Target, an HTH hxlR-type domain-containing protein from Chitinophagaceae: MVCPGEKIYDCKRQLLAIQDTLDIIGGKWKVTILGCLAMGGKRFMDLQRELAGIGPKMLSRELHELEMNGLIRKEEEGKYEMTAYSDSLKPVIQVLAEWGTQHRVKVMSMQ

Starting design, a 70-residue minibinder: SDEMQFLNLSQELKELVKKLFKEGKTKDEVFRAGMKMVDDRHGGKIKPERRLQYKHVIALDIFLYPPPGQ

A model of the two together, with the target as the first chain:
């Protein structure tokens, strides 16, 4: 037998990777923040204004987490900008959006 | 329904974004064109909360479906 736990390790590795992805892009605000920054770099107050309903502590936390994962950076003049690494998330978010849209249509048709 | 209208128009906005980028429009031109479609479809009588949701939809589309070669 080559490696008794190899298949179990592969499944656990996949589940942990999926969880990491959900931790990075999950929640109410992170994907929307990335969308706002796609229009160009923005200062904290500009983002707060565009994300009506977010508190400053929550926005600060969301931005910090995005920075820690290398998806955005704060430039010297206080603007937040997306990094080149953030491009790697586009296919992931596209698939989520497509599936979620089809799912919502299905749920509406059941009513 | 209002939610079905949101889903249908959001899909139309996605296709508009892709088309305008293929035509060489800038992000600002695409965003403005998308909001014009939203406003026109509602006869200028869209709830502010819903209008903001469309702004976020268009901005996300711009992120996800950039001009060719980016």
């Amino acid at each position: 037998m080559v490696c008794p736990g190899e298949k179990i390790y592969d499944c656990k590795r996949q589940l942990l990777a999926i969880q990491d992805t959900l931790d990075i892009i999950g929640g109410k605000w992170k994907v929307t923040i990335l969308g706002c920054l796609a229009m160009g770099g923005k200062r904290f107050m500009d983002l707060q204004r565009e994300l009506a309903g977010i508190g400053p502590k929550m926005l600060s936390r969301e931005l910090h987490e995005l920075e820690m994962n290398g998806l955005i950076r704060k430039e010297e003049e206080g603007k937040y900008e997306m990094t080149a690494y953030s491009d790697s998330l586009k296919p992931v978010i596209q698939v989520l959006a497509e599936w979620g849209t089809q799912h919502r249509v299905k749920v509406m048709s059941m009513q | 329904s209002d939610e079905m209208q949101f889903l249908n128009l959001s899909q139309e906005l996605k296709e508009l974004v892709k088309k305008l980028f293929k035509e060489g429009k800038t992000k600002d031109e695409v965003f403005r064109a998308g909001m014009k479609m939203v406003d026109d479809r509602h006869g200028g009588k869209i709830k502010p909360e819903r209008r903001l949701q469309y702004k976020h939809v268009i901005a996300l589309d711009i992120f996800l479906y950039p001009p060719p070669g980016q």

The site is largely helical, taking in the target's Val31 to Met39, Glu50 to Ala52 and Lys90 to Met108, along with Met82 on a strand. The binder presents its third helix, flanked by parts of the first and second. Nothing here is measured: all structures and effects on binding are computed. Each variant is made from the baseline, the best design up to that point, and compared with it.

In Glu3Arg+Phe63Ile+Pro66Ile, the original Phe63 lies against the target's Ala38, Met82 and Lys90, while Glu3 grazes target Arg104 and Met108 and Pro66 grazes Lys90. The predicted effect on binding is strongly unfavorable. No reliable pose emerges. Losing the ring and placing arginine near arginine are both plausible causes, but they cannot be separated.

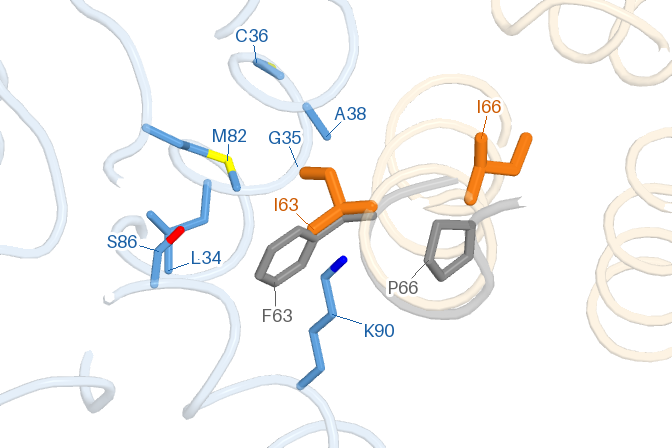
Phe63Ile+Pro66Ile on the earlier pose near target Ala38, Met82 and Lys90, with old side chains gray, new ones orange and target residues blue. Only one of the repeated predictions is pictured each time, with dashes for its possible hydrogen bonds; the text follows the consensus of the predictions, so the two can differ.

His56Ala removes a ring that rests on the target's Thr32 and hydrogen-bonds to the backbone of its Glu50. The computed outcome is a loss. Alanine hardly reaches Thr32 and has no side-chain partner for the backbone, suggesting that histidine contributes both bulk and polarity.

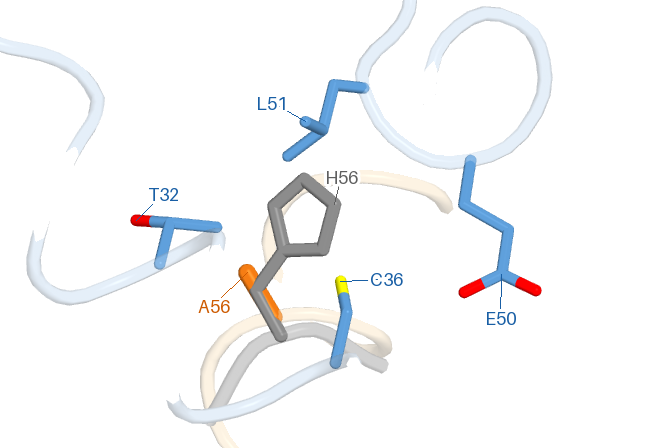
His56Ala beside target Thr32 and Glu50.

Leu7Lys+Leu60Ile changes one leucine that touches target Arg104 and Met108 and another that touches target Val31. The prediction is impaired binding. Ile60 keeps Val31 and adds target Thr32, whereas Lys7 loses Met108 and brings a positive charge close to Arg104. Repulsion is the likelier cause, though it is not isolated.

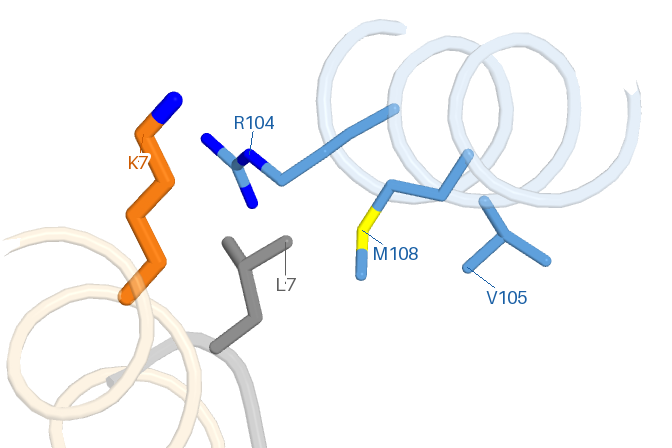
Leu7Lys beside target Arg104 and Met108.

Val30Ala+Ala59Gln pairs a position lacking steady target contact with an alanine that sits against the target's Gly35. The computed call is favorable, and this variant becomes the baseline. Gln59 retains Gly35, reaches target Cys36 and hydrogen-bonds to target Glu50. A glycine leaves room on a helix surface, and the longer side chain probably makes use of it, although Ala30, still away from the target, may also contribute.

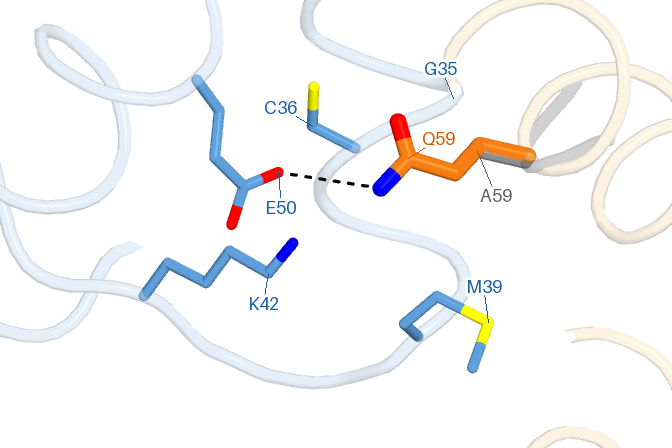
Ala59Gln beside target Gly35, Cys36 and Glu50.

Leu7Ile+Phe31Leu+Pro66Val alters residues that, respectively, contact target Met108, contact target Met39 and brush target Lys90. The modelled outcome is a gain, and all three mutations are carried forward. Ile7 shifts to target Val105, Leu31 keeps Met39, and the Val66 backbone hydrogen-bonds to Lys90. The binder's Gln59 meanwhile gives up its bond to Glu50 and meets Met39. A better overall fit seems likely, with no one mutation clearly responsible.

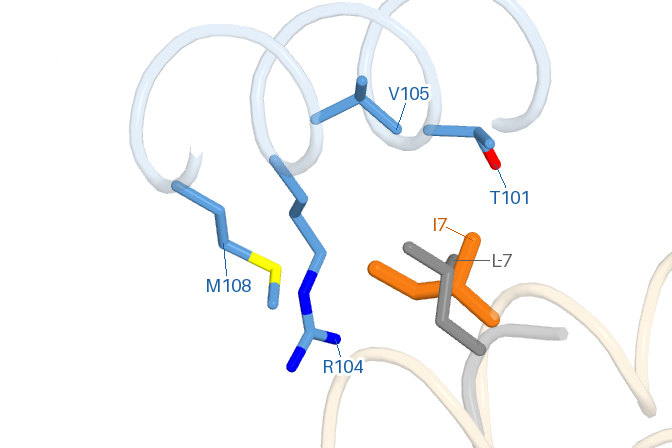
Leu7Ile beside target Val105 and Met108.

Glu3Asp+Ile7Leu acts on the first helix, where Glu3 forms a salt bridge with target Arg104 and touches Met108, and Ile7 touches target Val105. Binding is predicted to be essentially unaltered, so the baseline stays. Asp3 keeps the bridge but loses Met108, which Leu7 picks up alongside Val105. The exchange may simply balance.

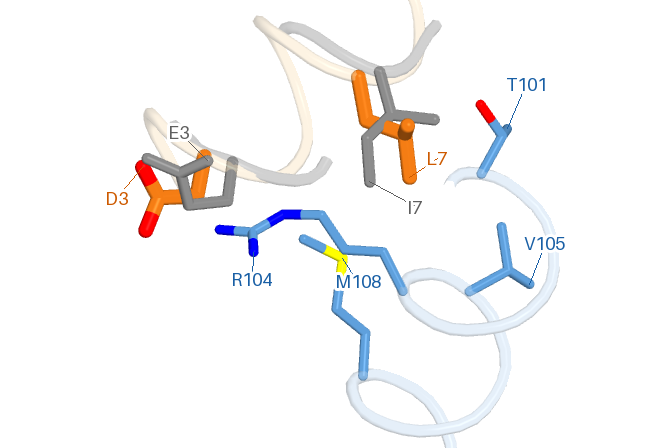
Glu3Asp+Ile7Leu beside target Arg104, Val105 and Met108.

Leu64Tyr replaces a leucine that nestles among the target's Lys90, Ile93 and Gln94, with a backbone hydrogen bond to Gln94. The predicted effect is unfavorable. Tyr64 keeps Lys90 and Gln94 but loses the bond and Ile93, which the binder's Phe63 now touches. The long, flat ring probably fits this spot less well than a compact branched chain.

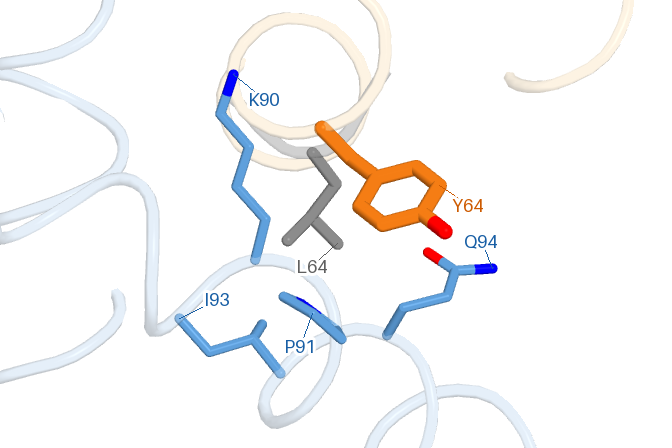
Leu64Tyr beside target Lys90, Ile93 and Gln94.

Ile7Ala+Leu64Lys+Tyr65Trp changes that same leucine, the isoleucine on target Val105 and a tyrosine against target Gln94. The computed outcome is a large loss. The variant cannot be placed with confidence. A charge beside target Lys90 and Ile93 could be costly, but so could the smaller residue at 7 or the larger one at 65.

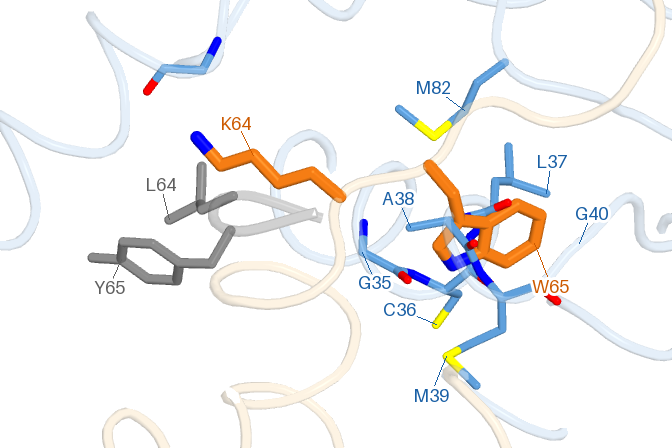
Leu64Lys+Tyr65Trp on the earlier pose, with target Ala38, Met39, Met82 and Lys90.

In Asn8Lys+Lys47Ser+Gln59Lys, only Gln59 starts with steady contacts, to the target's Gly35, Cys36 and Met39. The prediction is little change in binding, and the baseline is kept. Lys59 preserves these contacts and adds a salt bridge to target Glu50, while the other two positions remain uninvolved. Reach may matter more than charge here, since a salt bridge often only repays the cost of shedding water.

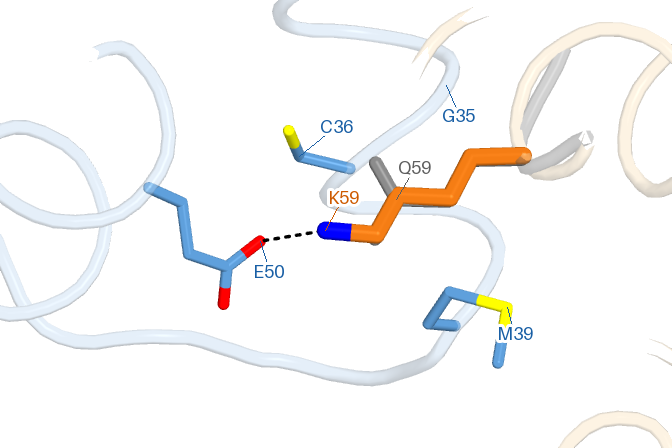
Gln59Lys beside target Gly35, Cys36, Met39 and Glu50.

Lys22Ala shortens a first-helix residue that has no lasting contact with the target. The computed call is favorable, giving a new baseline. Ala22 makes no contact either, although the binder's Leu60 now reaches target Ile93. Alanine favors helices and might subtly adjust the fold, but contacts at the mutated position do not explain the result.

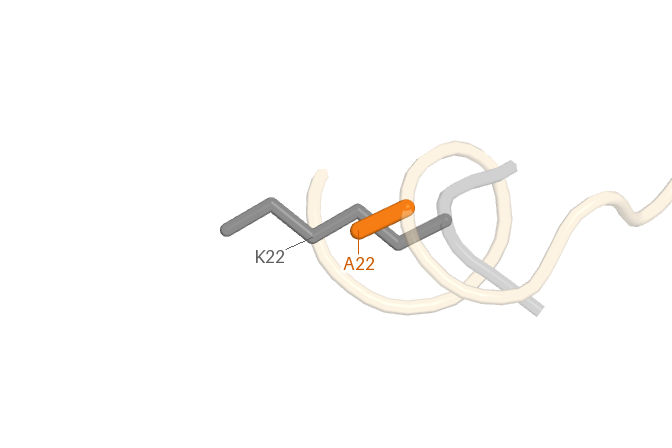
Lys22Ala, with no target residue near enough to draw.

Ile7Val+Leu64Gln trims the isoleucine, now against target Arg104 and Val105, and puts an amide in place of the leucine among target Lys90, Ile93 and Gln94. The modelled outcome is a heavy loss. No dependable pose is found. Both mutations remove nonpolar surface, and a polar group facing Ile93 is a reasonable but unproven suspect.

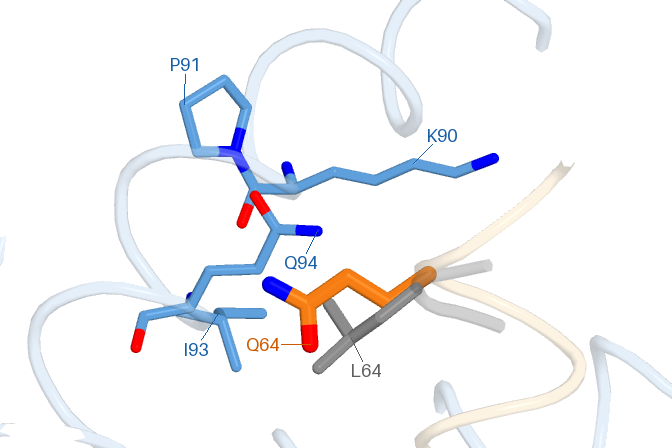
Leu64Gln on the earlier pose beside target Lys90, Ile93 and Gln94.

Phe63Met exchanges the ring on target Ala38, Met82 and Lys90 for a flexible chain. The prediction is weaker binding. Met63 keeps Ala38 and Met82 and finds target Leu34 and Ile93, but loses Lys90, including a backbone hydrogen bond. The binder's Leu60 also leaves target Val31 and Ile93, while Ile7 gains Met108. Hydrophobicity alone appears insufficient, and the ring's shape may help seat the helix.

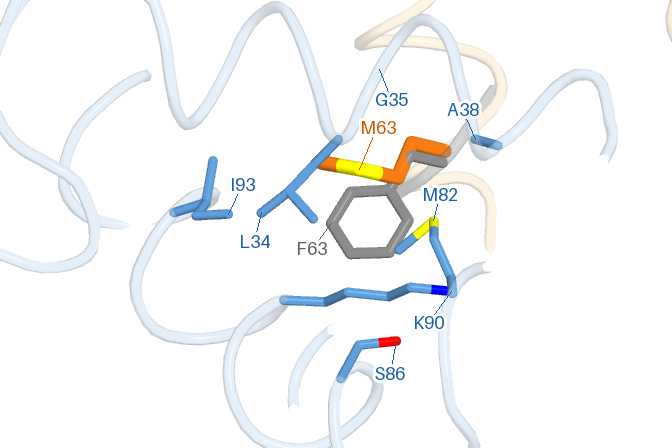
Phe63Met among target Leu34, Ala38, Met82, Lys90 and Ile93.

Ile7Met+Phe63Leu+Tyr65Phe changes the same ring, together with the isoleucine on target Arg104 and Val105 and a tyrosine that now only skims target Gln94. The predicted effect is unfavorable. Leu63 retains the ring's contacts and adds target Leu34 and Gly35, Met7 adds target Met108, and Phe65 still skims Gln94. Yet the binder's Glu3 loses Met108, and Leu60 again loses Val31 and Ile93. The resemblance to Phe63Met points toward position 63 without settling the matter.

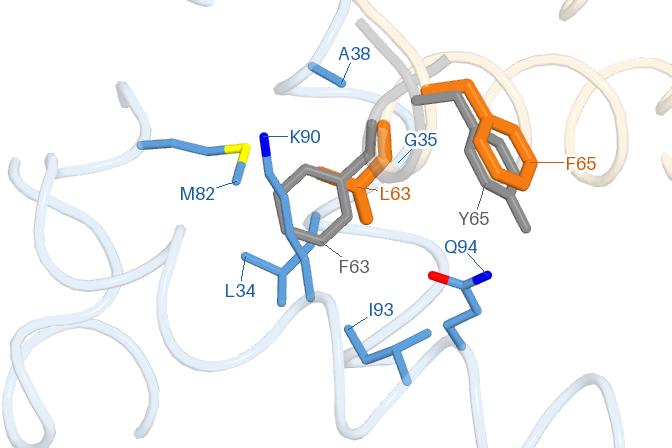
Phe63Leu+Tyr65Phe near target Ala38, Met82, Lys90 and Gln94.

Ile7Leu restores the starting residue where isoleucine meets the target's Arg104 and Val105. The computed outcome is a wash, and Ile7 stays. Leucine keeps Arg104 and trades Val105 for target Met108. Either isomer seems to serve, which suggests that the earlier gain from Leu7Ile+Phe31Leu+Pro66Val owed little to position 7.

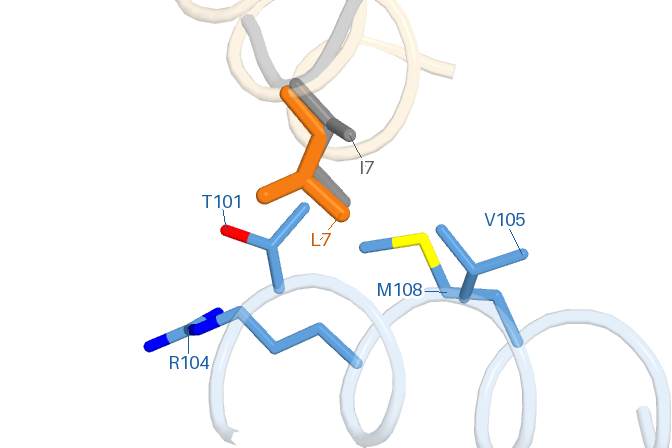
Ile7Leu beside target Arg104, Val105 and Met108.

Ile62Ala+Leu64Phe shrinks a residue lying on target Met39 and enlarges the one among target Lys90, Ile93 and Gln94. Binding is predicted to be severely impaired. Ala62 scarcely meets Met39, and Phe64 holds only Ile93. The binder's Leu60 loses Ile93 and Phe63 its bond to Lys90, although Ile7 gains Met108 and Gln59 bonds to Glu50. A gap at one position and crowding at the other may together unseat the helix.

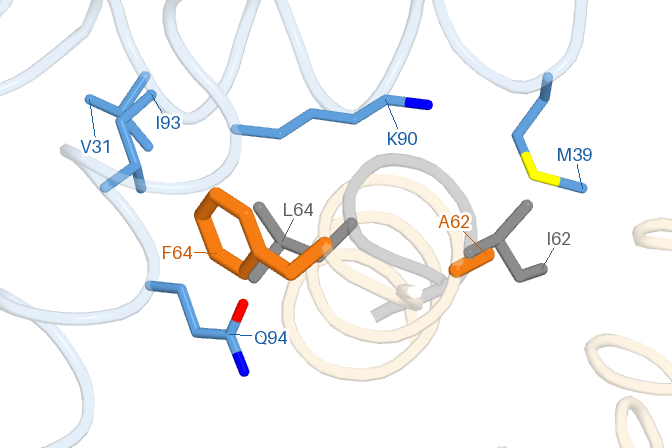
Ile62Ala+Leu64Phe beside target Met39, Lys90, Ile93 and Gln94.

Val66Glu puts an acid on a loop position that is only marginally in contact with the target's Lys90. The computed call is unfavorable. Glu66 stays marginal and forms no salt bridge, while the binder's Leu60 loses target Ile93 and Ile7 gains Met108. A nearby opposite charge does not guarantee pairing, and the local contacts leave the loss unexplained.

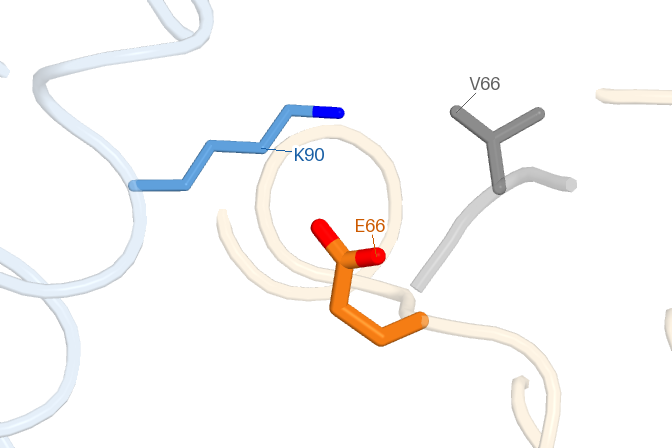
Val66Glu near target Lys90, with the old binder laid onto the new pose.

Lys27Ile+Phe63Lys removes a lysine that hydrogen-bonds to the backbone of target Ala38 and leans on Met39, as well as the ring on target Ala38, Met82 and Lys90. The modelled outcome is a large loss. No credible pose results. Isoleucine has no side-chain donor, and lysine at 63 would bring charge into a mostly nonpolar patch, so either could be responsible.

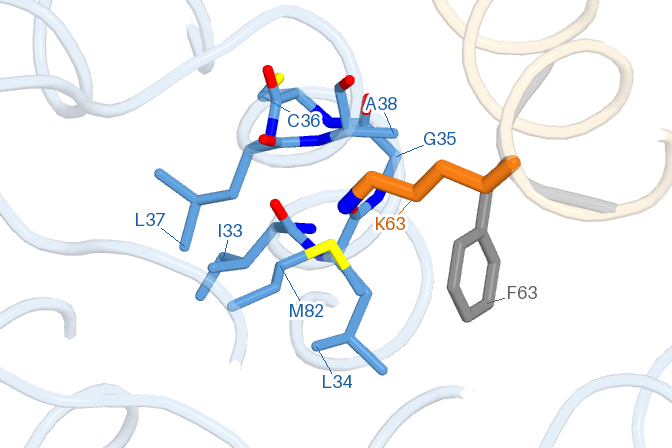
Phe63Lys on the earlier pose near target Leu34, Ala38 and Met82.

Glu3Lys+Lys27Gln+Leu64Phe changes the acid paired with target Arg104, the lysine on target Ala38 and Met39, and the leucine among target Lys90, Ile93 and Gln94. The prediction is much weaker binding. Gln27 and Phe64 reproduce their predecessors' contacts, whereas Lys3 keeps target Met108 but forfeits the salt bridge. The binder's Leu60 loses Ile93, even as Phe63 gains target Leu34 and Ile93 and the Val66 backbone bonds to Lys90. Charge reversal is a likely contributor, though an aromatic residue at 64 also fared poorly on its own.

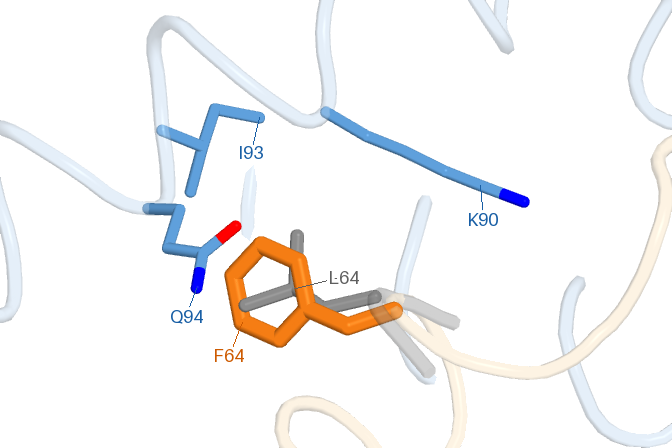
Leu64Phe beside target Lys90, Ile93 and Gln94.

The best design overall carries Leu7Ile+Lys22Ala+Val30Ala+Phe31Leu+Ala59Gln+Pro66Val. It has a confidently modelled interface and is predicted to bind far better than the starting design.

Final sequence: SDEMQFINLSQELKELVKKLFAEGKTKDEALRAGMKMVDDRHGGKIKPERRLQYKHVIQLDIFLYVPPGQ

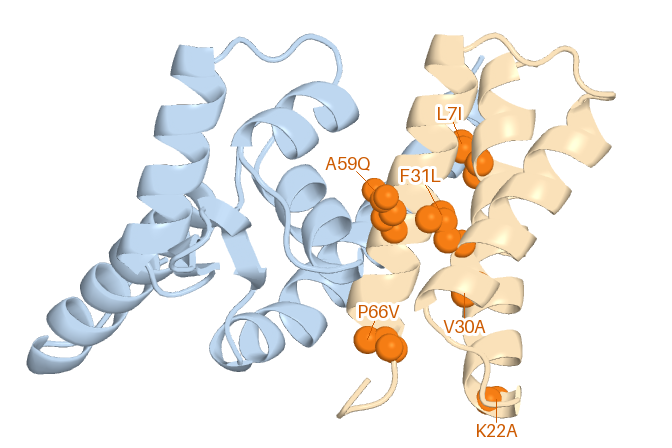
The final complex, with the target pale blue, the binder pale orange and side chains that differ from the start as orange spheres.

The predictions favor an interface built on the binder's third helix. The firmest evidence, from single mutations, supports phenylalanine at 63 against target Ala38, Met82 and Lys90, leucine at 64 against target Lys90, Ile93 and Gln94, and histidine at 56 against target Thr32 and the Glu50 backbone. Grouped mutations suggest a long polar side chain at 59, glutamine or lysine, across target Gly35, Cys36 and Met39. The best design also keeps nonpolar bulk at 60, facing target Val31 and Ile93, and at 31 and 62, facing Met39.

At the flanks, the predictions favor leucine or isoleucine at 7 and, more tentatively, an acid at 3 for target Arg104, while a donor at 27 meets the target's Ala38 backbone. Away from the target, alanine is preferred to lysine at 22. They argue against shortening His56, giving up the ring at 63, placing aromatic or polar residues at 64 and putting glutamate at 66. Positive charge near target Arg104 also appears only in variants predicted to bind worse.